# Antibody Fv variants against a bacterial macro domain-containing protein

The target was a bacterial macro domain-containing protein, with the sequence: MKYKIIQDDVFNHKDCYYAHCISRDYALGAGIAVEFNRRYNMKKILIELSKEKPETLKEKCIEVDNVFNLITKDRYWQIPSYKSLEESLIEMREKISENKNIKRLVMPKIGCGLDRLSWDKVEPMIKDIFKDLDIEIVVCYL

The starting Fv (heavy chain H: and light chain L:, each numbered sequentially; target residues carry no prefix) was: VH: QVQLVQSGAEVKKPGASVKVSCKASGFIPNEIKFHWVRQAPGQGLEWMGYIKFKSGDTKYNEKFKGKATMTSDTSASTAYMELSSLRSDDTAVYYCARPLGVHPDALKYWGQGTTVTVSS VL: DIVMTQSPSTLSASVGDRVTITCKASQSIDDDLAWYQQKPGKAPKLLISDASTLQSGVPSRFSGSGSGTEFTLTISSLQPDDFATYFCQQALTDSLTFGQGTKLEIK

Here is the predicted structure of the unmutated complex.
């Protein structure tokens, strides 16, 4: 695994997969999730997917196009736990390990800011979970 | 894919010792706890303790202190449990198991079990 | 220690029946409860975590509910593959405790 953290916009990086955190109610009304919704019509896609495949409601990581939607809480107003973030990240790891075409994963400082988790705890979690995969992880902050 | 593969069945005489191994493959978090669970014939599941795989830190159920010794070998991706001074009532299936991640959770991954039979 | 008590100890049922197994904790464990299925000669299989979260690959006829001290496992329409022993386990602490088990037998 290659890892770097840089001051940049997530969307300046192309030819990659993206990851971000959302709630199970698919609100996508705040933070970077607003941009994923604007660019991908993500909320509508997630709602339709859950109707077609009800098993999706159990998933902690939902892949749409080149975006991993990490389900870290039930409702948009809640704060995720480190446990719920760990569960979603492990599911993302499993999806990445099954698709060797995924070489770059680009994300914001997930779980931080509006979600109130500490990056000092989240960063080591990411590094540990992805340590033995052949990928580059780029964390972007503004 | 996470898998736990245990060593084979053992038949021992009273007073002997046995060392059961649990080889892990797939994702192994640095602070993961490997638990040992006993099941005597026709009985339920009984927690024996855990070992933190990387640090070697242990916690034992009080019932098994002095009977069980848990160790790990991070280079071999293997956890061990040694039972000393075997008695006939130590006859059981011994499982290793671990949760999904480092936070307290249910035991998602289980070894196939190791049958230890103690008879004269 | 947190004591986990299951009822009934043995349950006889027929294919197609709805069955319910209960688990009671000696103190509140919030929703930190797991359910396991075990068949003879096999390791336990995790069915449900966090009281109600169904594990991947587990049939939707299995469901869990409860919080605090009282929890239930429900099988909505019993299938031949479901005859097994079921265990609950508290996941609140690292010192795990299991219920004594419920044997589900064919009637």
């Amino acid at each position: 695994m290659k890892y770097k953290i840089i001051q940049d916009d997530v969307f300046n990086h192309k030819d990659c997969y993206y990851a971000h955190c959302i709630s199970r109610d698919y609100a996508l009304g705040a933070g970077i999730a607003v941009e994923f919704n604007r660019r991908y019509n993500m909320k509508k896609i997630l709602i339709e997917l859950s109707k077609e495949k009800p098993e999706t409601l159990k998933e902690k990581c939902i892949e749409v196009d080149n975006v991993f939607n990490l389900i870290t809480k039930d409702r948009y107003w809640q704060i995720p736990s480190y446990k719920s973030l760990e569960e979603s990240l492990i599911e993302m790891r499993e999806k990445i390990s099954e698709n060797k075409n995924i070489k770059r994963l680009v994300m914001p400082k997930i779980g931080c800011g509006l979600d109130r988790l500490s990056w000092d705890k989240v960063e080591p979690m990411i590094k540990d979970i992805f340590k033995d995969l052949d990928i580059e992880i780029v964390v972007c902050y503004l | 894919q996470v898998q736990l593969v245990q060593s084979g069945a053992e038949v021992k005489k009273p007073g002997a010792s046995v060392k059961v191994s649990c080889k892990a493959s797939g994702f192994i978090p640095n602070e993961i706890k490997f638990h040992w669970v006993r099941q005597a014939p026709g009985q339920g599941l009984e927690w024996m303790g855990y070992i933190k795989f990387k640090s070697g830190d242990t916690k034992y159920n009080e019932k098994f202190k002095g009977k069980a010794t848990m160790t790990s070998d991070t280079s071999a991706s293997t956890a061990y449990m040694e039972l000393s001074s075997l008695r006939s009532d130590d006859t059981a299936v011994y499982y290793c198991a671990r949760p999904l991640g480092v936070h307290p959770d249910a035991l998602k991954y289980w070894g196939q079990g190791t049958t230890v039979t103690v008879s004269s | 220690d947190i004591v986990m008590t299951q009822s009934p100890s043995t349950l006889s049922a027929s294919v197609g029946d709805r069955v319910t197994i209960t688990c009671k904790a000696s103190q509140s464990i919030d929703d930190d409860l797991a359910w396991y299925q075990q068949k003879p000669g096999k390791a336990p299989k995790l069915l449900i975590s966090d009281a109600s979260t169904l594990q991947s690959g587990v049939p939707s006829r299995f469901s869990g509910s409860g919080s605090g001290t009282e929890f239930t496992l429900t099988i909505s329409s019993l299938q031949p593959d479901d005859f097994a022993t079921y265990f609950c386990q508290q996941a609140l602490t690292d010192s795990l405790t299991f219920g004594q088990g419920t044997k589900l037998e064919i009637k």

All structures and binding changes described here were predicted by computation, and none was measured.

## 1. Mutant H:L100S

Per the model, H:L100S probably lowered affinity for the target sharply. In the starting design, this CDR-H3 leucine lay against E87 and I90 on a helical part of the target. With serine, no reliable binding pose emerged. Serine is short and polar, so it presumably could not replace the leucine's nonpolar contact with I90 and the aliphatic part of E87. The starting design remained the baseline.

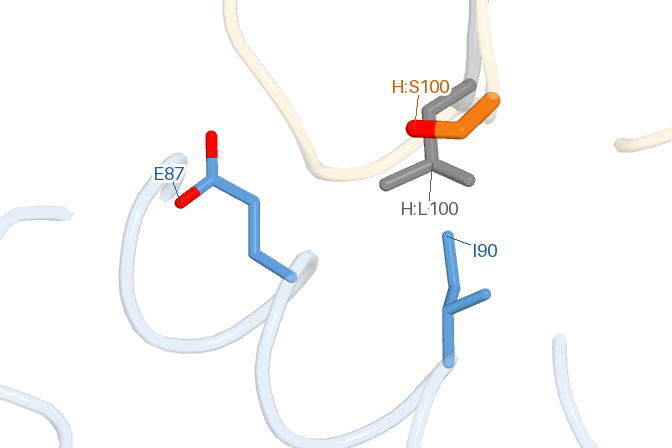
H:L100S is overlaid on the earlier pose, with the old side chain in gray, the new one in orange and target residues E87 and I90 in blue. Here and below, any dashes link polar atoms that lie close in one sampled model; the discussion ignores those that don't recur across predictions.

## 2. Mutant H:F27I with H:I28R

The variant carrying H:F27I and H:I28R was predicted to bind far less tightly than the baseline. In CDR-H1, H:F27 had rested against I90, R93, D128 and I129, while H:I28 had made a backbone hydrogen bond to K131. The mutant could not be placed on the target with confidence. Isoleucine may have covered less surface than the ring, and arginine may have been repelled by K131, but the two effects could not be separated. Neither edit was kept.

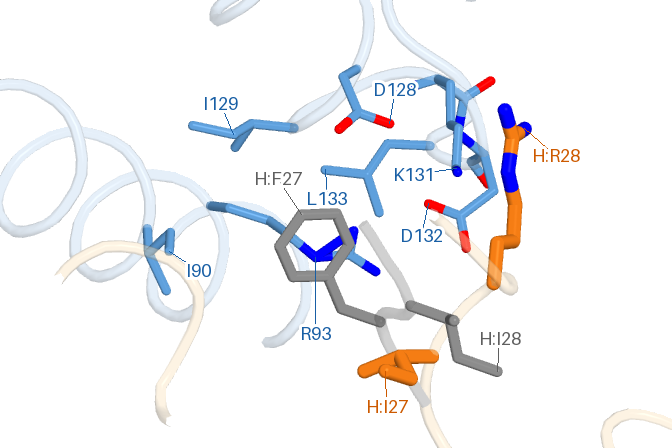
H:F27I and H:I28R are overlaid on the earlier pose, with target residues including I90, R93, D128, I129 and K131.

## 3. Mutant H:H103Y

The H:H103Y variant gained predicted affinity. The CDR-H3 histidine had contacted Y82, K83 and E86 and formed a hydrogen bond to E86. Tyrosine gave up that bond, but kept the same neighbours and also reached M125. Aromatic rings pair well with methionine, and the added contact plausibly outweighed the lost bond. This mutant became the baseline.

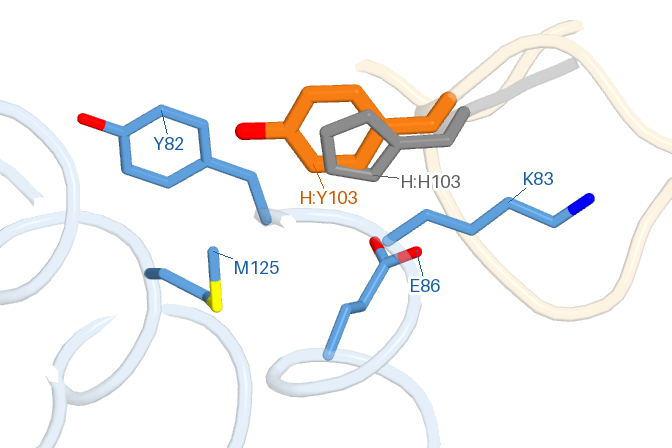
H:H103Y is shown with target residues Y82, K83, E86 and M125.

## 4. Mutant H:F53L with H:D105L

The model classed the combination of H:F53L and H:D105L as strongly affinity-enhancing. Position H:53, in CDR-H2, made no lasting contact with the target as either residue. H:D105, in CDR-H3, had leaned on K83 and formed a salt bridge with it, but had also sat close to the negative charge of E87. The leucine that replaced it had no persistent partner on the target.

Relief of the repulsion from E87 may have been worth more than the salt bridge. However, no new contact by either leucine explained the gain, and neither edit was tried alone, so the credit belonged to the pair. Both joined H:H103Y in the baseline.

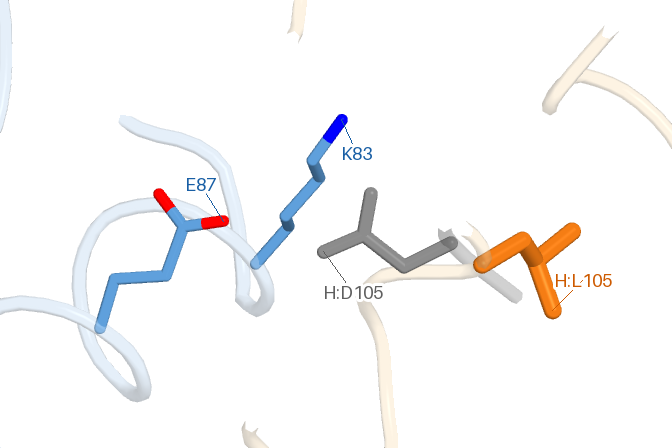
H:D105L is shown with target residues K83 and E87.

## 5. Mutant H:V102P with H:Y109F

According to the model, H:V102P with H:Y109F probably caused a large drop in affinity. Within CDR-H3, H:V102 had made a backbone hydrogen bond to E86, whereas H:Y109 had only grazed E94. The mutant yielded no dependable pose. Proline lacks an amide hydrogen and restricts the backbone, so it could have disrupted the bond to E86, although a cost from losing the tyrosine hydroxyl could not be excluded. The baseline was unchanged.

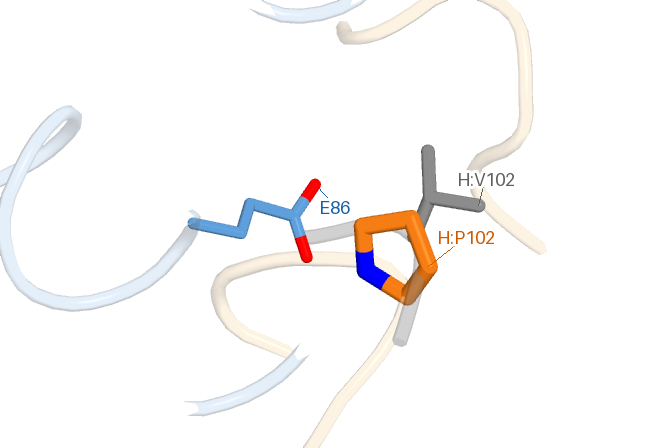
H:V102P is overlaid on the earlier pose beside target residue E86.

## 6. Mutant H:Y103E

The complex with the H:Y103E variant was predicted to be less tight than that of the baseline. There, the tyrosine contacted Y82, K83, E86 and M125 and also made a backbone hydrogen bond to E86. Glutamate preserved all of this except the contact with M125, and it brought a negative charge next to E86. Together with the histidine comparison, this suggested that the site preferred an uncharged ring long enough to reach M125. Tyrosine was retained.

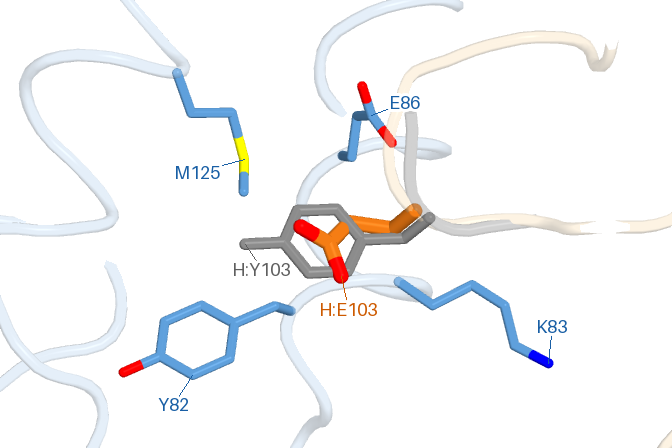
H:Y103E is shown with target residues Y82, K83, E86 and M125.

## 7. Mutant H:Y103K with L:D50E

The variant with H:Y103K and L:D50E lost much of its predicted affinity. In the baseline, H:Y103 lay against Y82, K83, E86 and M125, and L:D50 in CDR-L2 formed a salt bridge with K83 while lying near E87. The mutant's placement was uncertain. Lysine removed the ring and may have put a positive charge too near K83, while the longer glutamate may have fitted poorly beside K83 and E87. Either edit could have been responsible, and both were dropped.

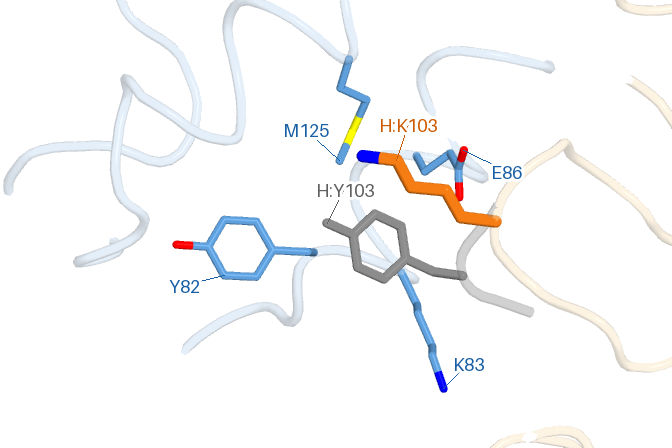
H:Y103K is shown with target residues Y82, K83, E86 and M125.

## 8. Mutant H:V102K with L:D32H

The pairing of H:V102K and L:D32H was predicted to be strongly affinity-lowering. H:V102 had supplied its backbone hydrogen bond to E86, and L:D32 in CDR-L1 had formed a salt bridge with K83 in the baseline. No convincing complex was obtained for the mutant. Lysine can in principle keep a backbone bond, but histidine cannot supply the negative charge that paired with K83. Loss of that bridge was therefore a plausible cause, though the lysine may also have disturbed CDR-H3. Neither edit was carried forward.

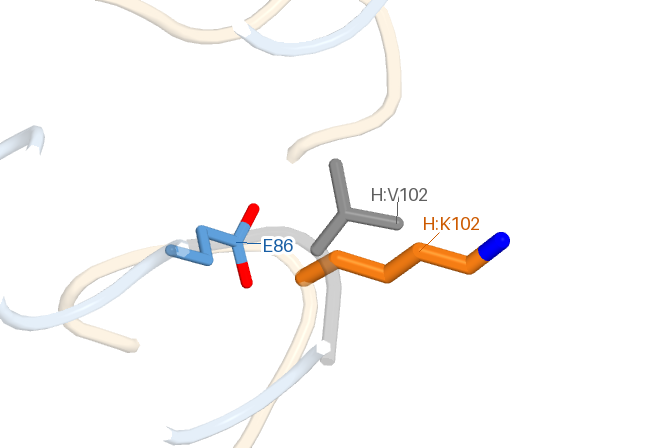
H:V102K is shown with target residue E86.

## 9. Mutant L:D50L

Per the model, L:D50L probably weakened binding greatly. The aspartate had been paired with K83 despite the like charge of nearby E87. Leucine removed both the attraction and the repulsion, and the binder no longer settled into a clear pose. Here the salt bridge appeared to be the more important of the two. The same exchange at H:105 had been part of a favorable pair, suggesting that the acids around K83 were not equally valuable. L:D50 stayed.

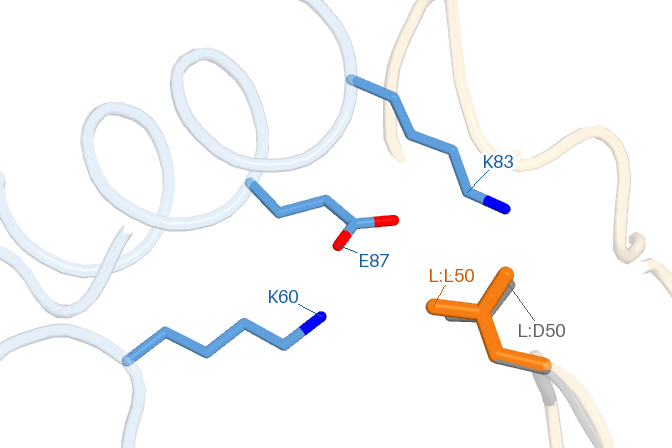
L:D50L is overlaid on the earlier pose with target residues K60, K83 and E87.

## 10. Mutant H:G101I with H:Y103R

The variant combining H:G101I and H:Y103R was expected to bind much less tightly than the baseline. H:G101 in CDR-H3 had only brushed E86 and I90, while H:Y103 had met Y82, K83, E86 and M125. The model found no trustworthy arrangement for the mutant. A branched side chain may have been too bulky where glycine approached the helix, and arginine may have been a poor substitute for the neutral ring beside K83. Their separate effects were unknown, and the baseline stood.

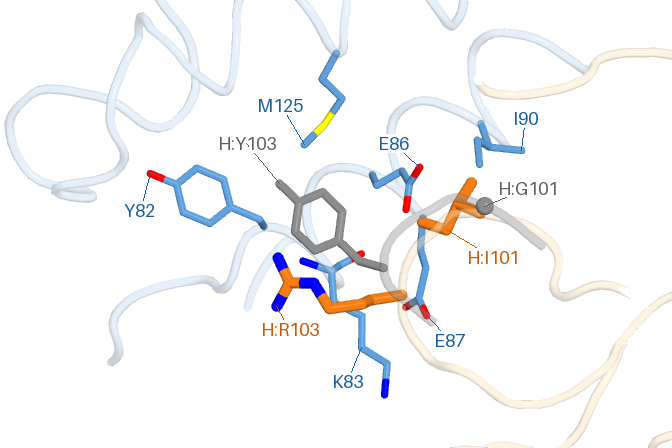
H:G101I and H:Y103R are overlaid on the earlier pose with target residues Y82, K83, E86, E87, I90 and M125.

## 11. Mutant H:G101N with H:V102P

The variant with H:G101N and H:V102P suffered a large loss of computed affinity. The edits replaced both the glycine that skimmed E86 and I90 and the valine with the backbone bond to E86, and the resulting pose was unresolved. Every mutant altered at either position had now fared badly, which suggested that this stretch of the loop needed a particular shape. Each had carried a second edit, however, so the inference remained tentative. Both original residues were kept.

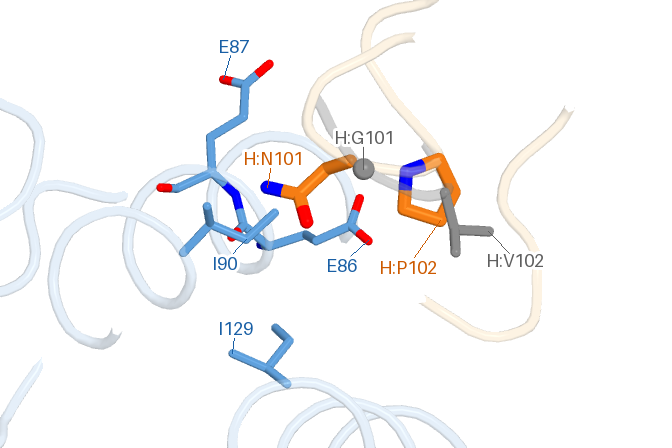
H:G101N and H:V102P are overlaid on the earlier pose with target residues E86, E87, I90 and I129.

## 12. Mutant H:P104R

The model classed H:P104R as affinity-lowering. The CDR-H3 proline had rested against K83. Arginine kept that contact and added a salt bridge to E87, and elsewhere L:D50 no longer lay close to E87. Yet the arginine also placed its positive charge beside K83. That repulsion, or the bulk of the side chain, probably outweighed the apparent benefits. The edit was not kept.

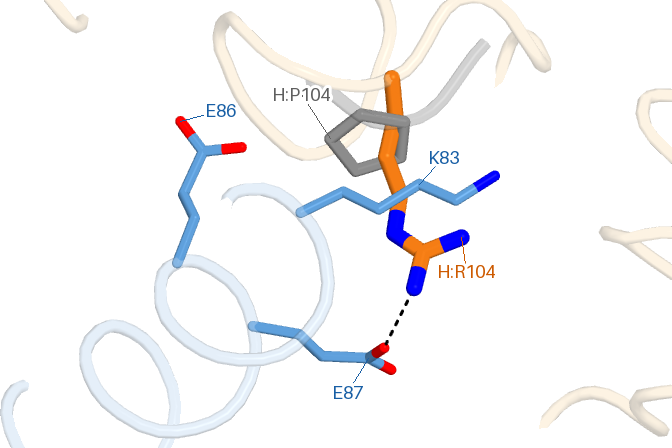
H:P104R is shown with target residues K83, E86 and E87.

## 13. Mutant H:F27M

By the model's estimate, H:F27M probably reduced affinity severely. In the baseline, the phenylalanine was seated against I90, R93 and I129. With methionine, the binding mode was poorly defined. Since methionine is also hydrophobic, this single edit suggested that the site needed the flat, rigid surface of a ring, in line with the earlier mutant containing H:F27I. Phenylalanine was retained.

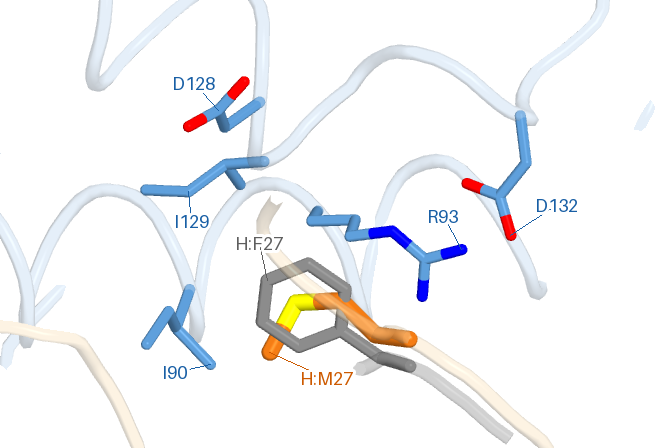
H:F27M is shown with target residues I90, R93, D128, I129 and D132.

## 14. Mutant H:P104S

The H:P104S variant gained affinity in the model. Where proline had pressed against K83, serine made only glancing contact with K83, E86 and E87, so the contacts alone did not explain the gain. A small, neutral residue may have relaxed the loop or left K83 more room, a reading that also fitted the loss with arginine. The edit entered the baseline.

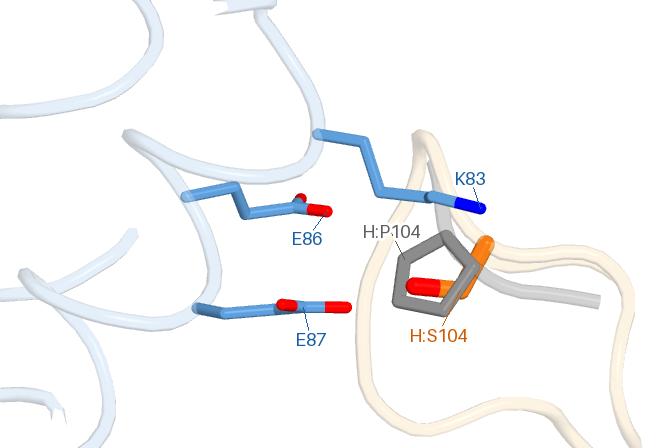
H:P104S is shown with target residues K83, E86 and E87.

## The resulting design

The best design carried H:F53L, H:H103Y, H:P104S and H:D105L. It was predicted to bind far more tightly than the starting Fv, and its interface was modelled with confidence.

Its sequence was: VH: QVQLVQSGAEVKKPGASVKVSCKASGFIPNEIKFHWVRQAPGQGLEWMGYIKLKSGDTKYNEKFKGKATMTSDTSASTAYMELSSLRSDDTAVYYCARPLGVYSLALKYWGQGTTVTVSS VL: DIVMTQSPSTLSASVGDRVTITCKASQSIDDDLAWYQQKPGKAPKLLISDASTLQSGVPSRFSGSGSGTEFTLTISSLQPDDFATYFCQQALTDSLTFGQGTKLEIK

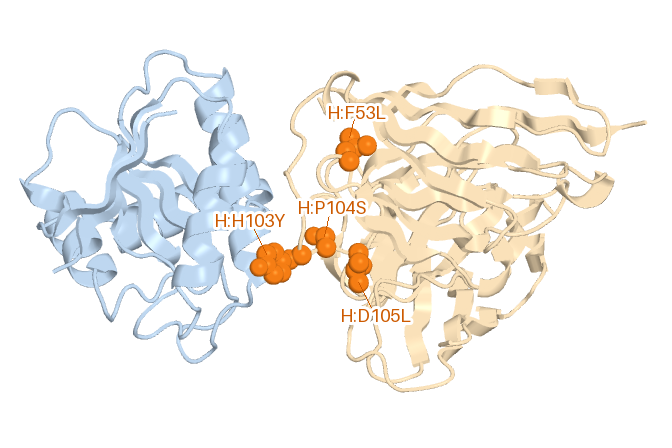
The whole final complex is shown with the target in pale blue, the binder in pale orange and the side chains that differ from the start as orange spheres.

## What the target wanted from a binder

The predictions favored large, uncharged side chains against the target's helices: phenylalanine at H:27 against I90, R93 and I129, leucine at H:100 against E87 and I90, and tyrosine at H:103 extending from Y82, K83 and E86 to M125. Hydrogen bonds complemented them, including backbone bonds linking H:I28 to K131, H:N30 to D128, and H:V102 and H:Y103 to E86.

Around K83 and E87, the predictions favored salt bridges to K83 from the light chain, through L:D50 and, less certainly, L:D32, together with a small, neutral serine at H:104. Leucines at H:53 and H:105 were favored as a pair, although neither held a steady contact.

The changes to avoid, by the same predictions, were removing the ring at H:27 or H:103, making H:100 small and polar, taking the charge from L:50, and placing arginine at H:104 beside K83. Replacing H:G101 or H:V102 also looked risky, on the evidence of paired edits only.